Designing an antibody against an RlpA-like protein from Mycena albidolilacea

The target is the RlpA-like double-psi beta-barrel protein of Mycena albidolilacea, possibly a single domain of it: MVQTILAASFYDPNGGTGACGSVLQNSDFIVALGEDTWANGAHCGATVPVTYNGHSISVTVADRCPGCNSLHGAHSIDLSRGAISALDSNYENDGIITVQWTLP

The starting antibody Fv, with heavy (H:) and light (L:) chains each numbered sequentially, is: VH: EVQLVESGAEVKKPGSSVKVSCKASGGTFKKYVITWVRQAPGQGLEWVGGFTRIRNTANYAQKFQGRVTITADESTSTAYMELTSLTSEDTAVYYCARFEPHPPDGFDPWGQGTLVTVSS VL: DIQLTQSPSSLSASVGDRVTITCQASQDISTLLNWYQQKPGKAPNLLIYDASTLQTGVPSRFRGSGSGTDFTFTISSLQPEDIATYYCQQLRNIPFTFGQGTRLEIK

All structures here are models, and every statement about binding is a prediction drawn from them rather than a measurement.

What does H:H102V do in CDR-H3? The starting design has no reliable pose, so the histidine has no assignable contacts. Predicted affinity decreases. The valine variant also lacks a reliable pose, leaving the drop unexplained, and the starting design remains the parent.

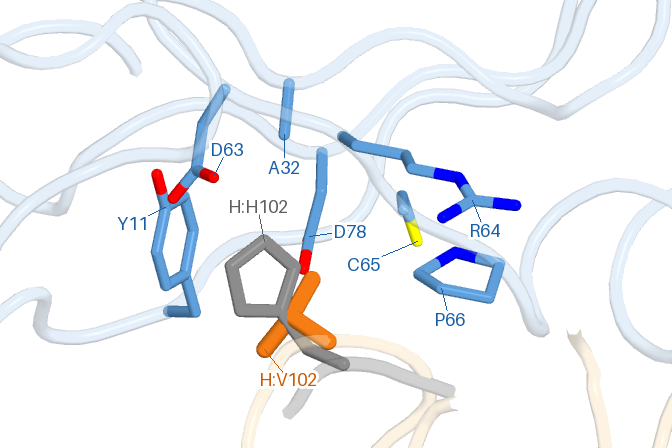
H:H102V near target Y11, C65 and D78, with the old side chain gray, the new one orange and target residues blue. In every panel, a dashed line is a polar contact in that particular model; the text goes by what most predictions agree on, which may be fewer bonds.

How does H:I54P fare in CDR-H2, where the isoleucine's contacts are likewise unknown? Predicted affinity increases, and this variant becomes the parent. The antibody now adopts a defined pose, although the proline makes no consistent target contact. Proline restricts the backbone, so it may help by shaping the loop.

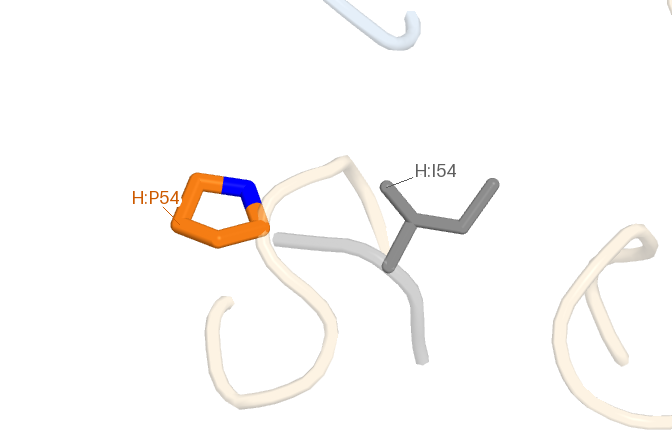
H:I54P, with the old binder laid onto the new pose and no target residue close enough to draw.

L:D50 in CDR-L2 forms a salt bridge with target R64. What follows from L:D50R? Predicted affinity is far lower, and the pose becomes uncertain. Placing a long, positive side chain opposite another arginine probably turns attraction into repulsion.

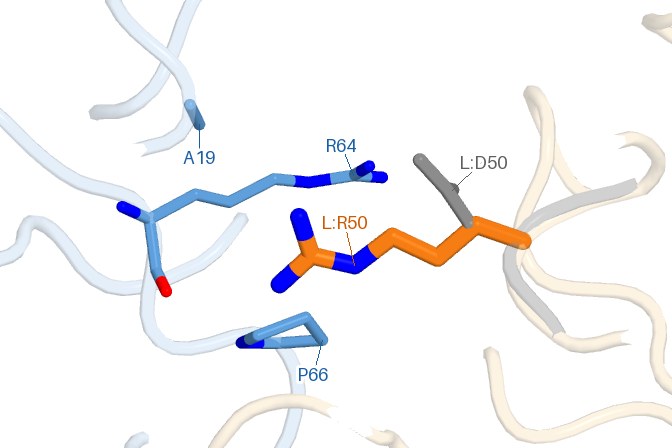
L:D50R laid onto the parent's pose, near target A19, R64 and P66.

L:R92 in CDR-L3 only grazes target E35. What is the effect of L:R92Y? The variant has lower predicted affinity and no dependable pose. Even with little direct contact, a positive charge may suit the acidic patch of target E35 and D36 better than a neutral ring does.

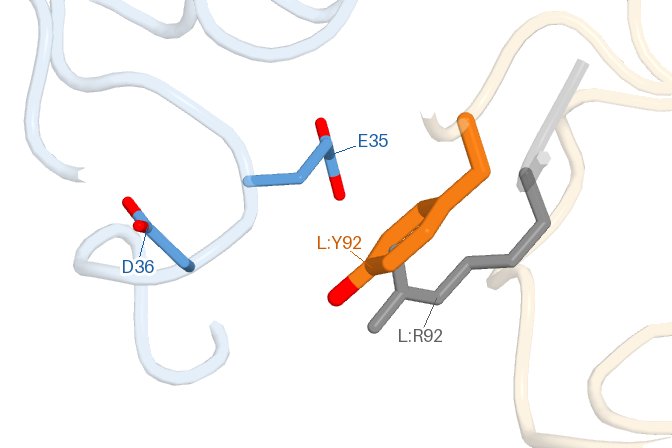
L:R92Y beside target E35 and D36.

What happens when H:P103G and L:L32P come together? H:P103 in CDR-H3 rests on target P66, and L:L32 in CDR-L1 lies against both P66 and E35. Predicted affinity decreases sharply, and the model no longer settles on a pose. Both substitutions remove nonpolar surface around P66 and change backbone flexibility, so either could be responsible.

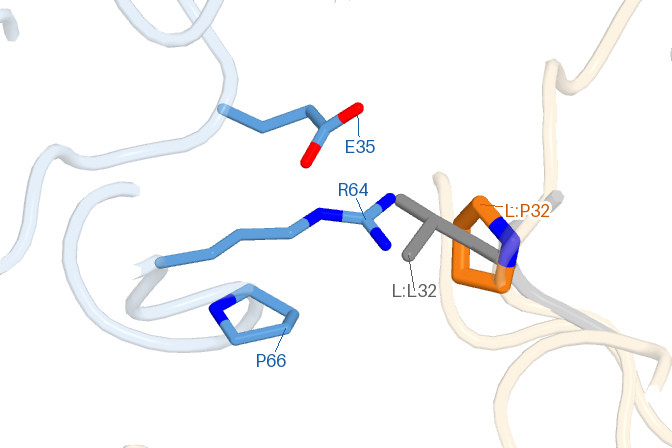
L:L32P laid onto the parent's pose, near target E35, R64 and P66.

H:D105 in CDR-H3 also sits against target P66. How does H:D105F compare? Predicted affinity is far higher, making this the new parent. The phenylalanine covers target P66 and G67, while L:S30 and L:R92 now press against E35. An aromatic ring probably suits the nonpolar proline much better than a carboxylate, which is costly to shield from water.

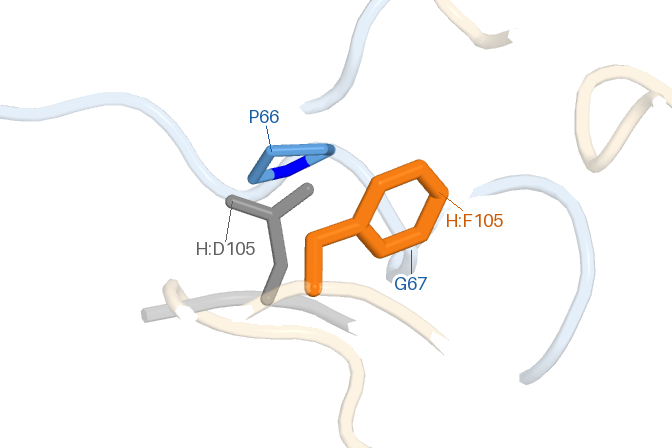
H:D105F beside target P66 and G67.

And H:P101L? This CDR-H3 proline contacts target G67 and L71 and makes a backbone-to-backbone hydrogen bond with G67. Predicted affinity decreases. Leucine keeps those interactions, and L:F96 reaches target L71 while H:V33 loses it. The contacts offer no clear explanation, though proline may hold the loop in a useful shape.

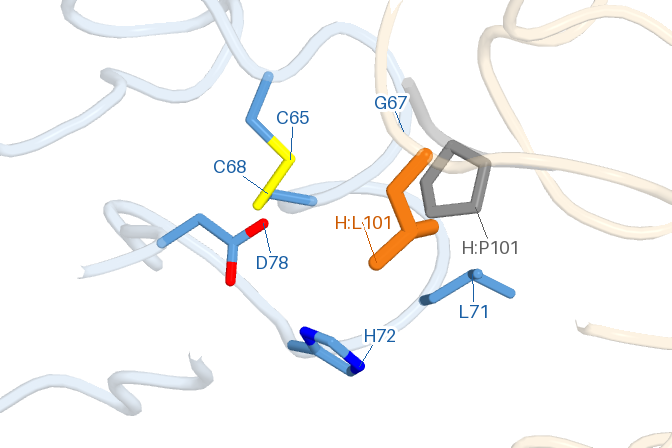
H:P101L among target C65, G67, C68, L71, H72 and D78.

H:R55 in CDR-H2 brushes target A7, H72 and I96, and L:L91 in CDR-L3 brushes S70. What do H:R55E and L:L91Y do together? Predicted affinity is much lower. The glutamate contacts and hydrogen-bonds to target H72, and the tyrosine lies on P66 and G67, but the pose shifts. H:P101 gains target C68 yet loses its backbone bond to G67, H:H102 leaves C65, and H:P103 leaves P66. The new contacts seem to come at the expense of CDR-H3's grip, though neither substitution can be singled out.

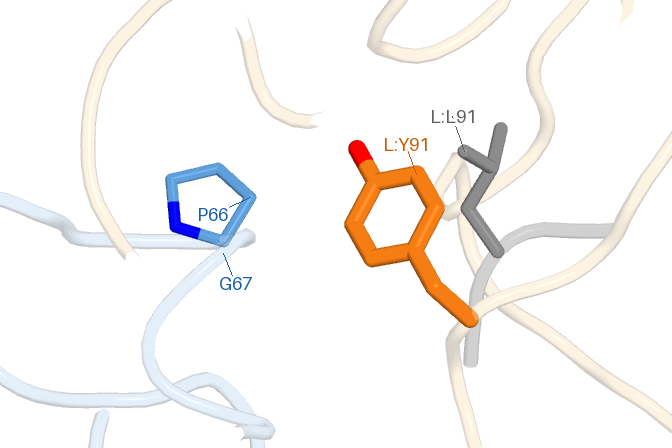
L:L91Y beside target P66 and G67.

What if L:D50, the salt-bridge partner of target R64, is replaced through L:D50L? Predicted affinity is about the same, and the parent is kept. Leucine rests on target P66, while H:F105 loses G67 and L:S30 loses its hydrogen bond and packing with E35. New nonpolar contact may offset these losses. The salt bridge thus looks replaceable, which suggests that the earlier arginine did more harm than simply removing it.

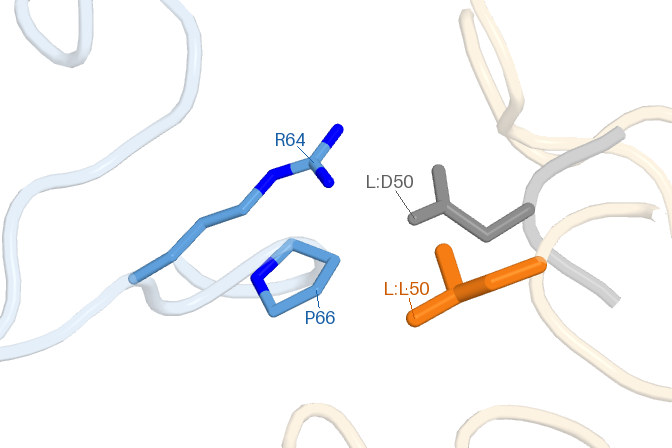
L:D50L beside target R64 and P66.

H:T52 in CDR-H2 contacts target L71, and H:F105 covers P66 and G67. Where does pairing H:T52W with H:F105I lead? Predicted affinity decreases greatly, and no reliable pose remains. Tryptophan may be too large for the space beside L71, or branched isoleucine may cover P66 less well than a flat ring. The pair cannot distinguish these possibilities.

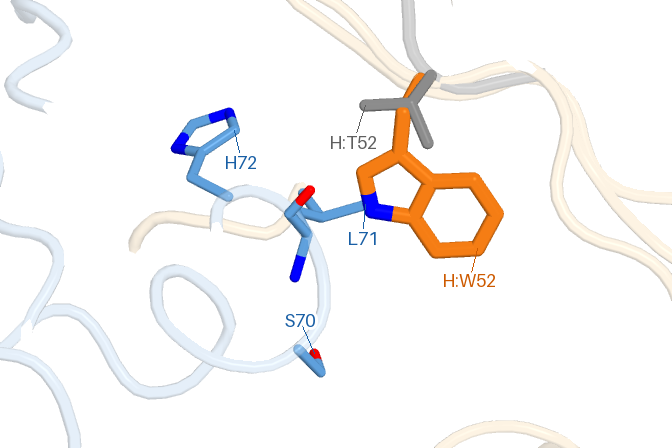
H:T52W laid onto the parent's pose, near target S70, L71 and H72.

How does the antibody respond to H:R55G with H:F99K? The arginine has only its glancing contacts, while H:F99 in CDR-H3 sits against target L71. The result is far lower predicted affinity and an uncertain pose. Lysine brings a charge to a nonpolar contact, a plausible cost, but glycine may also loosen CDR-H2.

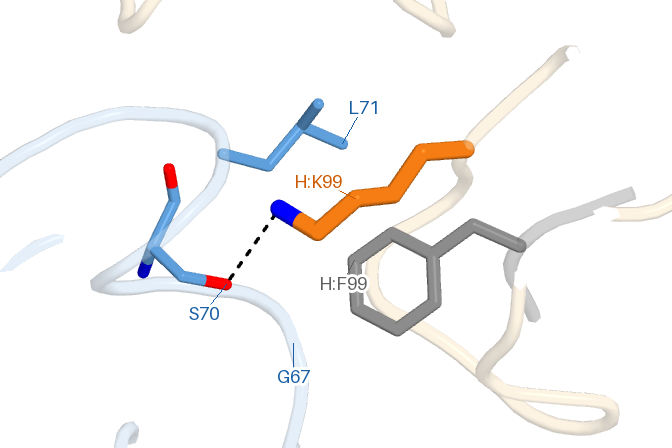
H:F99K near target G67, S70 and L71.

L:L32 lies against target E35 and P66. What comes of L:L32F? Predicted affinity decreases steeply. Phenylalanine touches the same residues, but the pose moves: H:P101 gains target C65 and C68, while H:V33 loses L71, H:H102 loses C65, and L:S30 loses its hydrogen bond to E35. The larger ring probably pushes the antibody out of its fit.

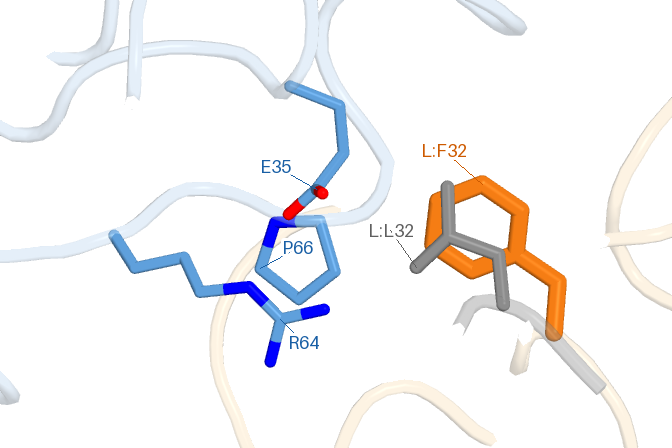
L:L32F beside target E35, R64 and P66.

What about H:R55G with L:L91R, replacing the arginine that skims target A7, H72 and I96 and the leucine that skims S70? Predicted affinity is much lower, with no trustworthy pose. A long, charged side chain may fit poorly near target P66 and G67. However, H:R55G is shared with another large drop and could contribute to both.

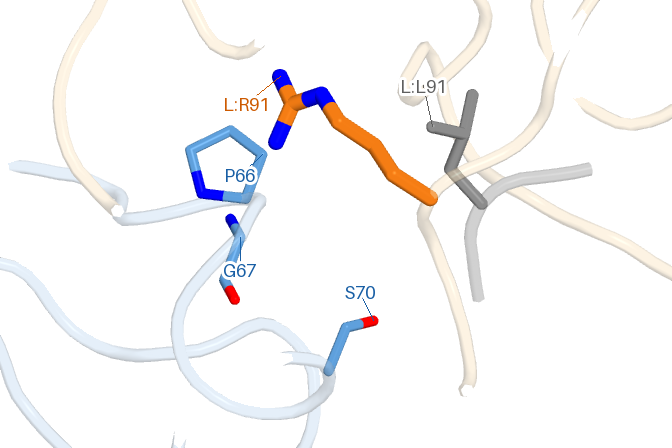
L:L91R near target P66, G67 and S70.

L:I94 in CDR-L3 has only slight contact with target S70. Does L:I94Y matter? Predicted affinity is essentially unchanged, so the parent stays. Tyrosine grazes target S70 and L71, and L:R92 trades its packing on E35 for a backbone hydrogen bond to S70. This position probably lies at the edge of the interface, with room for a larger side chain.

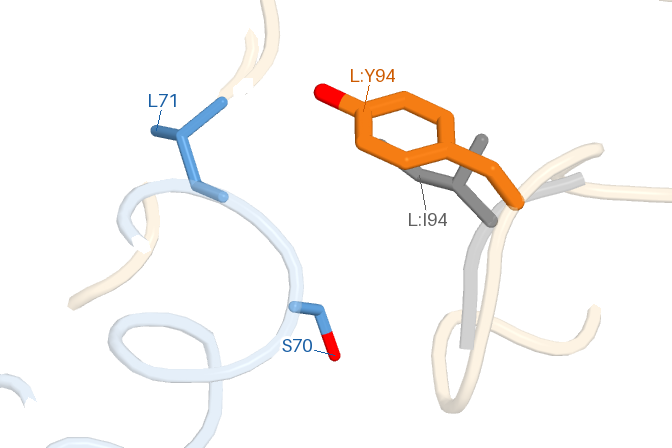
L:I94Y beside target S70 and L71.

In the parent, H:P54 now rests on target I96, next to the lightly engaged H:R55. How do H:P54I and H:R55L perform? Predicted affinity is lower. The restored isoleucine only brushes target H72, and the leucine finds no consistent partner. This fits the earlier benefit of proline, although losing the arginine may also count.

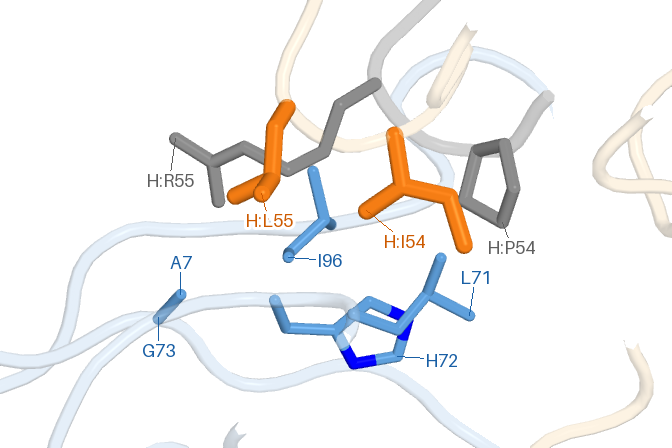
H:P54I and H:R55L near target A7, L71, H72, G73 and I96.

L:T31 in CDR-L1 hydrogen-bonds to target R64, and L:F96 in CDR-L3 contacts S70. What is the result of L:T31S with L:F96M? Predicted affinity increases, and both substitutions are carried forward. Serine keeps the bond to R64, methionine only grazes S70, L:R92 gains a backbone hydrogen bond to S70, and H:F105 loses G67. Slimmer side chains may let the light chain settle more closely, but neither substitution is isolated. The same backbone bond appeared with L:I94Y without a net gain, so it may not be the whole explanation.

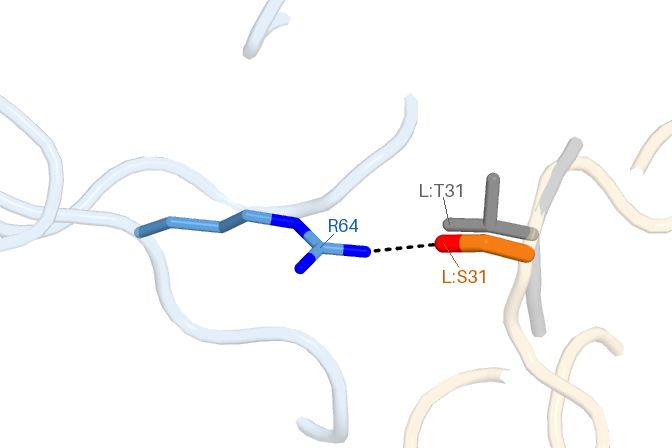
L:T31S beside target R64.

This last variant is the best overall. It carries H:I54P, H:D105F, L:T31S and L:F96M, and has a confidently modeled interface and far higher predicted affinity than the starting design.

Its sequence is: VH: EVQLVESGAEVKKPGSSVKVSCKASGGTFKKYVITWVRQAPGQGLEWVGGFTRPRNTANYAQKFQGRVTITADESTSTAYMELTSLTSEDTAVYYCARFEPHPPFGFDPWGQGTLVTVSS VL: DIQLTQSPSSLSASVGDRVTITCQASQDISSLLNWYQQKPGKAPNLLIYDASTLQTGVPSRFRGSGSGTDFTFTISSLQPEDIATYYCQQLRNIPMTFGQGTRLEIK

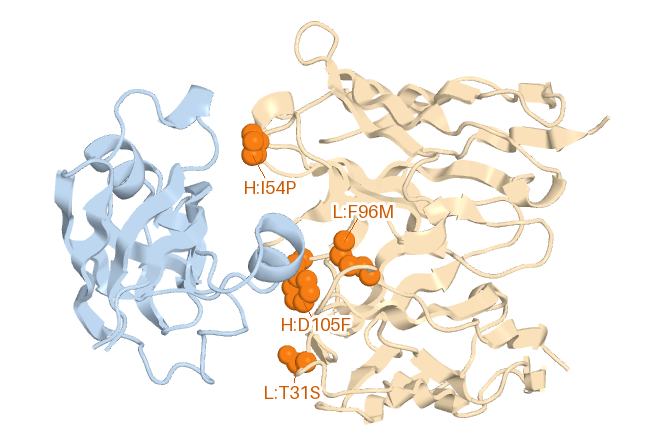
The final complex, with the target pale blue, the binder pale orange and the side chains that differ from the start as orange spheres.

The predictions favor a binder that wraps the target's stretch from R64 to L71 in well-fitted, mostly nonpolar side chains. Target P66 is met by H:P103, L:L32 and H:F105, where an aromatic ring is strongly preferred to aspartate. Target L71 is surrounded by H:V33, H:T52, H:F99 and H:P101, whose backbone also bonds to G67. Proline is favored at H:P101 and at H:P54, which rests on target I96. Histidine is preferred to valine at H:H102, and in the final model it contacts target Y11 and C65 and hydrogen-bonds to D78.

Polar partners complete the modeled interface. Target R64 takes a small hydroxyl side chain at L:S31 and an acid at L:D50, though leucine serves about as well there. Target E35 meets L:S30 and L:R92, and S70 bonds to the backbone of L:L91 and L:R92. H:K31 forms a salt bridge with target D12 but lies near the like-charged R81, a position left untested.

The predictions argue against a positive charge facing target R64, a bulky ring at L:L32, and tyrosine in place of L:R92. Evidence from paired substitutions also counsels caution about replacing H:R55, enlarging H:T52 or L:L91, and putting a charge at H:F99. Above all, they favor keeping CDR-H3 seated on the target over gaining contacts that shift the pose.